Scientist: The target is an SH3 domain-containing protein from Nonomuraea: MKTFQTLAAAAVITAAAFAGAPAANAATTSELGCPRPRVANVDTGYVTMVGSFNLKAGPYAGGRCAVITRLAKGTVLYVHCWVLNSYRTPWAYARVKGTGTHGWMSVDNVRYGKNLNFLKCPGSEL

The starting binder is a nanobody, numbered sequentially along its chain: QVQLVESGGGLVQAGDSLRLSCAASGLTDSAPYMGWFRQAPGREREFVASIYLNETKTYGTDSVKGRFAISRDNAKNTMYLQMNSLKPEDTAVYYCAALGFNSDGRLSMYWGQGTQVTVSS

Predicted starting complex, target first:
Amino acid sequence: MKTFQTLAAAAVITAAAFAGAPAANAATTSELGCPRPRVANVDTGYVTMVGSFNLKAGPYAGGRCAVITRLAKGTVLYVHCWVLNSYRTPWAYARVKGTGTHGWMSVDNVRYGKNLNFLKCPGSEL
Amino acid sequence: QVQLVESGGGLVQAGDSLRLSCAASGLTDSAPYMGWFRQAPGREREFVASIYLNETKTYGTDSVKGRFAISRDNAKNTMYLQMNSLKPEDTAVYYCAALGFNSDGRLSMYWGQGTQVTVSS
Repeated sequence: MKTFQTLAAAAVITAAAFAGAPAANAATTSELGCPRPRVANVDTGYVTMVGSFNLKAGPYAGGRCAVITRLAKGTVLYVHCWVLNSYRTPWAYARVKGTGTHGWMSVDNVRYGKNLNFLKCPGSEL
Repeated sequence: QVQLVESGGGLVQAGDSLRLSCAASGLTDSAPYMGWFRQAPGREREFVASIYLNETKTYGTDSVKGRFAISRDNAKNTMYLQMNSLKPEDTAVYYCAALGFNSDGRLSMYWGQGTQVTVSS
């Protein structure tokens, strides 16, 4: 009986799904206390931590928003977008370099690294 | 030392126009973001308009959009707000804000002291 064709398996380049923001498993959140603005990765730049500060579940200092993790001085953050919170302080949503960890950092805790356009998060009035 | 100074406020009649200016000094480059906020007595400070270095513009409410126009002069590091068809509801202290780099290359958010706009009926 006649042989059938061998089809070469086409290499399917699977585009990596955009990593969603990981859920903070140790954080306590409240709708009244920790607003979480809609976010998007609309920036191409990074910033660097100027000291040791907490990465937050929302754009507020103190106990209002839960701590995701503490970042050391020199940690690089890939900025996605920014907002002003209700106290008129600027916060960036970012991913920690070398991880899938996302969160909010006060702009006052970072310095400019490179390629930062500082574009607003979706739906924010900025 | 970074300073933002508003000017051009005053007392006007409903239907009049005003042009506010915000001059920034002490920044090393043109600010990536400049914006106007306002606060009426007994109310929270609210966003009015903003302009990015790429000339993207945002307005706070539909009543502001179409009456107010934001612009900037990057050579002077100055932002303007043209306010047309003023209404008594526009009465507020107007604050400018800038996200910019100081002489040490640090990024920060700066605020002006405010300028009063009063619109009588």

All structures and changes in binding here come from computation, not measurement.

The first mutant is Leu107Val, in the binder's CDR3, where leucine rests against the target's Val107 and Phe118. Should I expect it to boost binding?

Colleague: Yes, a boost is predicted. Valine keeps those neighbours, adds target Val110, Arg111 and Tyr112, and makes a backbone-to-backbone hydrogen bond with Val110. The shorter side chain may let the loop settle against that strand, even though binder Arg106 now meets the similarly charged Arg111. This mutant becomes the parent.

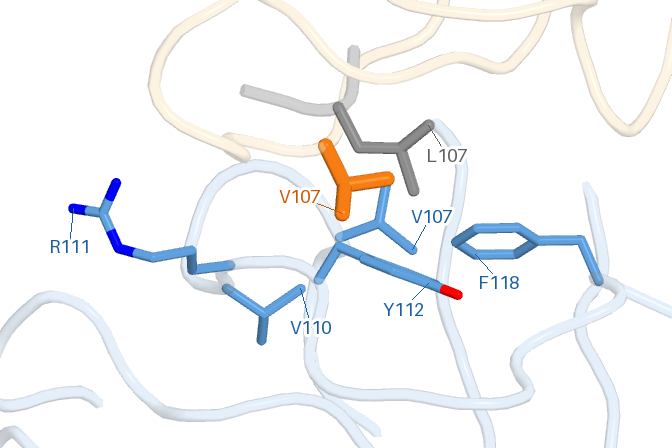
Leu107Val beside target Val107, Val110, Arg111, Tyr112 and Phe118, with the old side chain gray, the new one orange and target residues blue. In every panel, a dashed line is a polar contact in that particular model; only those that persist from model to model count as bonds in the text.

Scientist: In CDR2, the parent's Tyr52 touches target Leu119 and Lys120 and hydrogen-bonds to the lysine's backbone. Would you classify Tyr52Leu as affinity-enhancing, affinity-reducing or neutral?

Colleague: Affinity-reducing, by prediction. Leucine only grazes target Asn117, Phe118 and Leu119. It probably lacks the reach, as well as the hydroxyl, to hold this loop, and a new contact between binder Tyr59 and target Lys120 doesn't compensate.

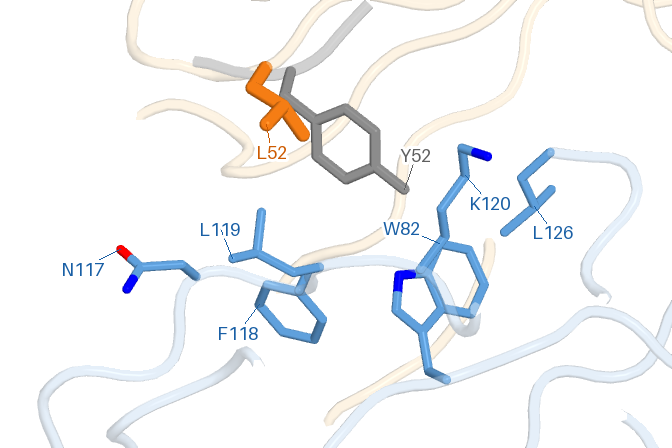
Tyr52Leu beside the target loop from Asn117 to Lys120.

Scientist: Binder Leu99, in CDR3, sits against target Trp82, Pro90 and Phe118. Would Leu99Phe bind any differently from the parent?

Colleague: Yes, it is expected to bind far more weakly. No reliable bound arrangement emerges, so its contacts are unknown. The site is hydrophobic, but a rigid ring may be too bulky for it.

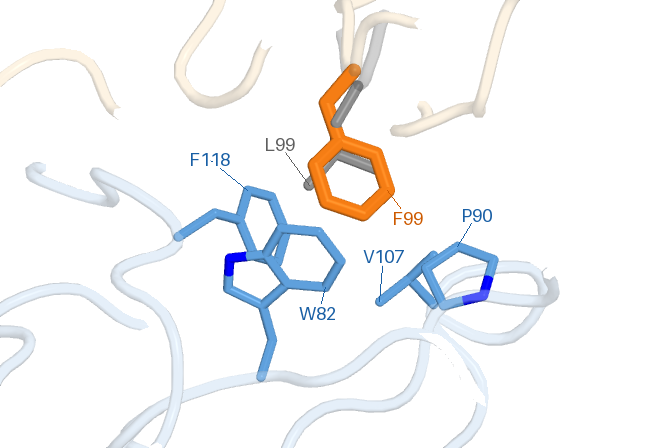
Leu99Phe among target Trp82, Pro90, Val107 and Phe118.

Scientist: Phe101, also in CDR3, leans on target Tyr112. Should I expect Phe101Leu to improve binding?

Colleague: No, expect a decline. Leucine still touches Tyr112, but the hydrogen bonds from binder Val107 and Tyr52 to the target's backbone disappear. The broad aromatic ring may help position the binder for interactions elsewhere.

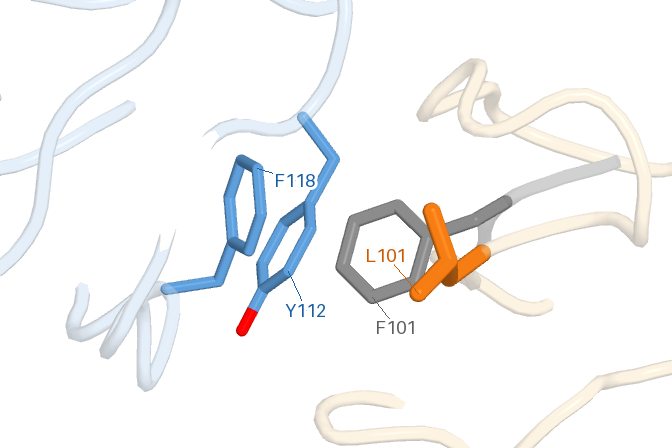
Phe101Leu next to target Tyr112 and Phe118.

Scientist: Leu99Met replaces the binder leucine that meets target Trp82, Pro90 and Phe118. How would you classify its effect on affinity?

Colleague: It is predicted to be affinity-reducing. Methionine reaches the same residues, but binder Val107 loses its backbone bond to target Val110. A flexible, unbranched chain perhaps steadies CDR3 less well than leucine.

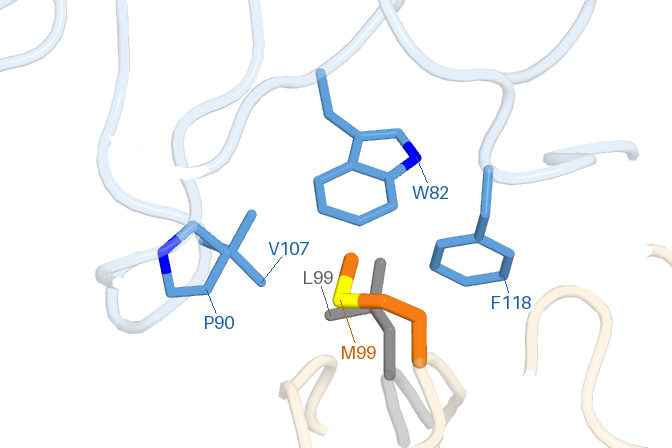
Leu99Met with target Trp82, Pro90, Val107 and Phe118.

Scientist: Would Leu99Tyr, at that same hydrophobic cluster, change how the nanobody binds?

Colleague: Yes, modelled binding is far weaker, and the binder can't be placed with confidence. As with phenylalanine, the ring probably crowds the site, and burying a hydroxyl could add to the cost.

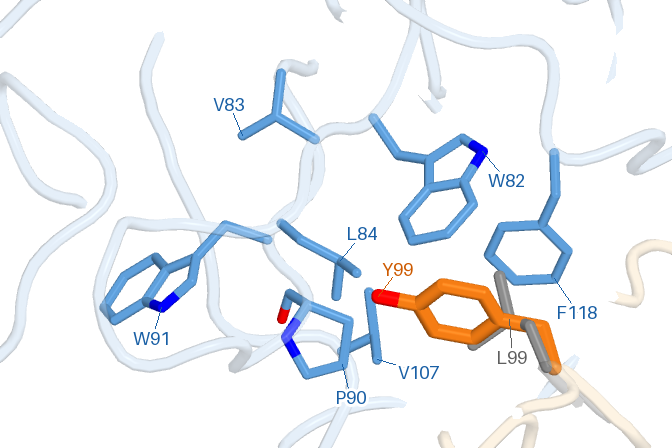
Leu99Tyr laid onto the parent's pose, near target Trp82, Leu84, Pro90 and Phe118.

Scientist: Met109, in CDR3, lies against target Trp82, Leu84 and Pro90. Should I expect a boost from Met109Gln?

Colleague: No, expect a steep decline, with no dependable model of the complex. Glutamine is about as long as methionine, so the likely trouble is its polar amide, which would give up water to face a nonpolar surface.

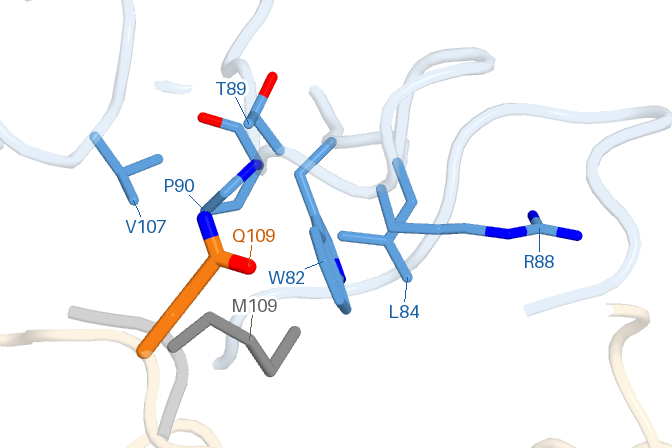
Met109Gln overlaid on the parent's pose, beside target Trp82, Leu84, Arg88 and Pro90.

Scientist: Back at the binder leucine touching target Trp82, Pro90 and Phe118, is Leu99Asn affinity-enhancing, affinity-reducing or neutral?

Colleague: Strongly affinity-reducing in the predictions, and how it would sit is unresolved. Asparagine resembles leucine in shape but is polar. Together with the other substitutions here, that suggests the site needs both hydrophobicity and a leucine-like shape.

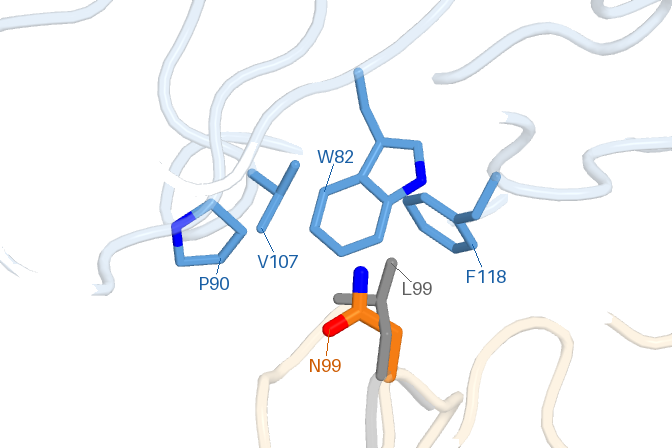
Leu99Asn amid target Trp82, Pro90, Val107 and Phe118.

Scientist: In CDR1, Tyr33 contacts target Trp82. Would Tyr33Ile bind any differently from the parent?

Colleague: Yes, more weakly, according to the model. Isoleucine touches Trp82 and also target Phe118, and binder Phe37 gains target Leu126, but binder Met109 loses Trp82. Tyrosine's flat ring may support better packing around the tryptophan, so new contacts needn't mean a better fit.

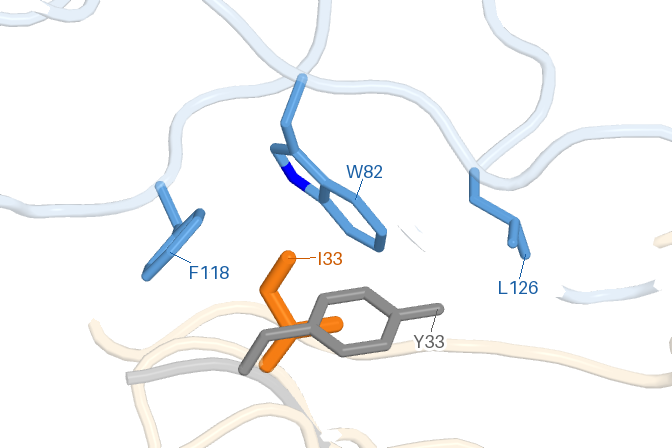
Tyr33Ile near target Trp82, Phe118 and Leu126.

Scientist: The binder's Val107 nestles among target Val107, Val110, Arg111, Tyr112 and Phe118, its backbone bonded to Val110. Should I expect Val107His to strengthen binding?

Colleague: No, expect a large drop. The mutant has no trustworthy bound structure. Histidine is larger and more polar than valine, and since leucine also fares less well, close approach to this strand seems to require a compact nonpolar residue.

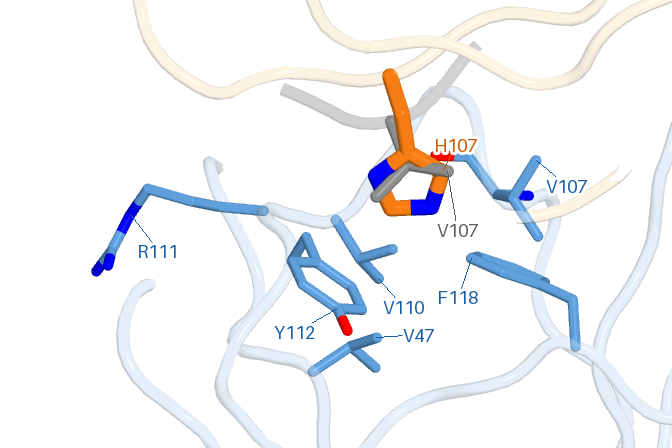
Binder Val107His among target Val47, Val107, Val110, Arg111, Tyr112 and Phe118.

Scientist: How would you classify Met109Ser, which replaces the binder methionine covering target Trp82, Leu84 and Pro90?

Colleague: As sharply affinity-reducing, by prediction, again without a credible placement. Short serine and longer glutamine both fare badly, which points to the loss of hydrophobic packing as the shared cause.

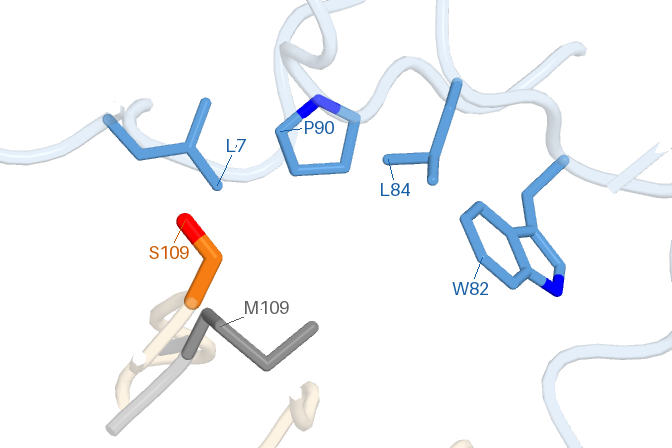
Met109Ser with target Trp82, Leu84 and Pro90.

Scientist: Would Tyr33Glu, replacing the binder ring against target Trp82, make any difference to binding?

Colleague: Yes, computed binding is far weaker, and the geometry is too uncertain to read contacts from. Like isoleucine, glutamate removes the ring, but it also brings a charge to a hydrophobic patch, plausibly explaining the greater loss. The parent still carries only Leu107Val.

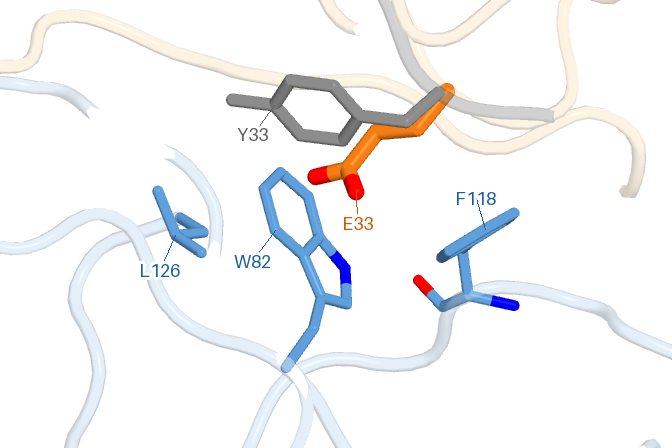
Tyr33Glu superimposed on the parent's pose, near target Trp82, Phe118 and Leu126.

Scientist: Leu53, in CDR2, has no consistent contact with the target. Should I expect Leu53Arg to boost binding?

Colleague: Yes, the predictions make a boost likely. Arginine hydrogen-bonds to target Asn117, so its long, polar-tipped side chain apparently puts an idle position to use. Binder Arg106 also stops pressing against target Arg111, though they stay close. Leu107Val + Leu53Arg becomes the parent.

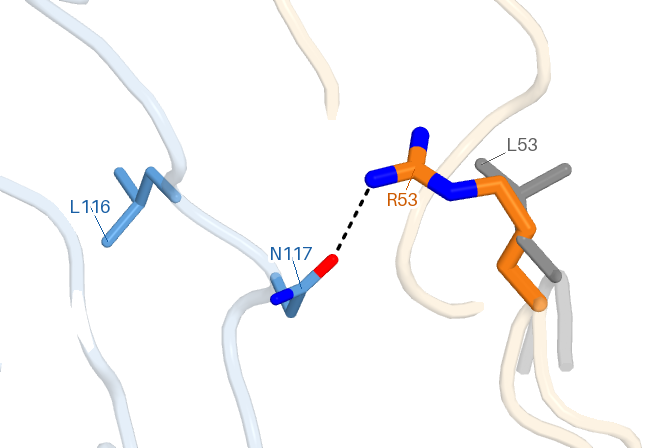
Leu53Arg beside target Leu116 and Asn117.

Scientist: Pro32, in CDR1, rests on target Asn117 and Phe118. Is Pro32Ile affinity-enhancing, affinity-reducing or neutral?

Colleague: Affinity-reducing, as modelled. Isoleucine keeps the same partners, so its own contacts don't explain the decline. Binder Tyr52 does lose touch with target Phe118, hinting that proline's rigidity helps arrange the neighbouring loops.

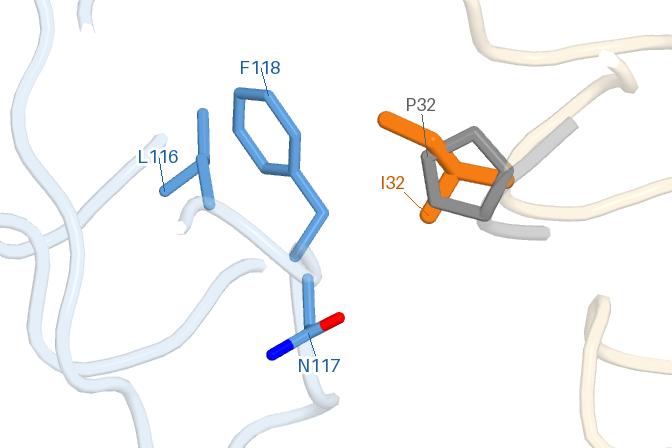
Pro32Ile next to target Leu116, Asn117 and Phe118.

Scientist: Ser50, in CDR2, makes no lasting target contact in this parent. Would Ser50Asp bind any differently?

Colleague: Yes, it is predicted to bind more strongly. Aspartate forms a salt bridge with target Lys120, which also gains a hydrogen bond from binder Thr58. Binder Tyr52 trades a hydrogen bond with target Trp82 for one with the backbone of Phe118. Pairing the lysine's charge probably helps secure this target loop, and the mutation is kept.

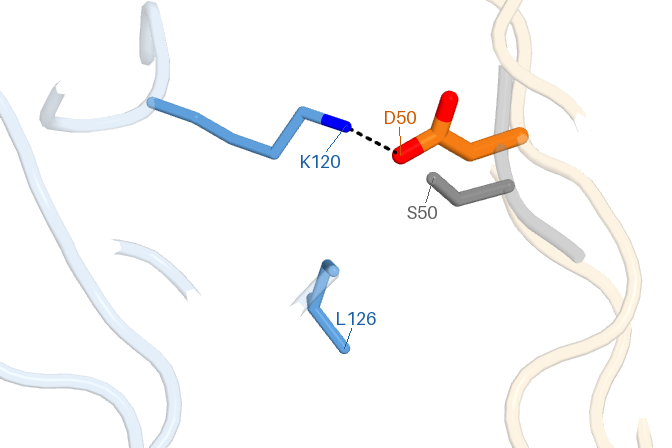
Ser50Asp near target Lys120 and Leu126.

Scientist: Which design comes out best overall?

Colleague: Ser50Asp + Leu53Arg + Leu107Val, which has a confidently modelled interface and is predicted to bind far better than the starting nanobody: QVQLVESGGGLVQAGDSLRLSCAASGLTDSAPYMGWFRQAPGREREFVADIYRNETKTYGTDSVKGRFAISRDNAKNTMYLQMNSLKPEDTAVYYCAALGFNSDGRVSMYWGQGTQVTVSS

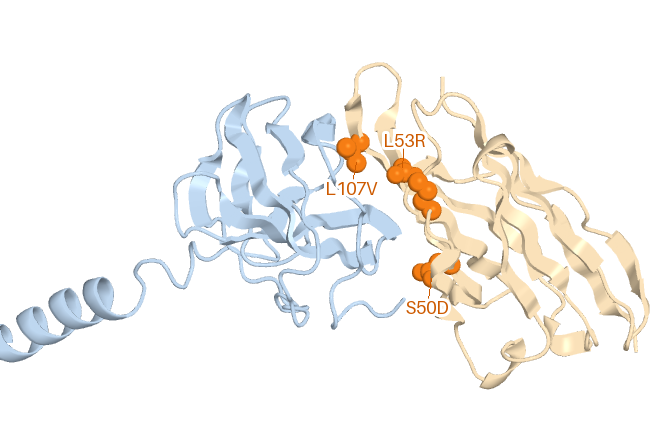
The whole final complex, with the target pale blue, the binder pale orange and the side chains that differ from the start as orange spheres.

Scientist: So what does this target want from a binder?

Colleague: The predictions favor closely fitted hydrophobic side chains over target Trp82, Leu84, Pro90 and Phe118. On the binder, that means leucine at 99, methionine at 109 and tyrosine at 33. A compact valine at 107 suits backbone pairing with target Val110, while aromatic Phe101 covers target Tyr112.

Along the target loop from Asn117 to Lys120, they favor keeping binder Pro32 and Tyr52 and supplying polar partners from otherwise unused positions: aspartate at 50 for Lys120, and arginine at 53. The arginine's bond to Asn117 isn't among the final design's contacts, so its role is less certain.

They disfavor polar or charged residues on the hydrophobic patch, rings at binder positions 99 and 107, and aliphatic replacements for the aromatics at 33, 52 and 101.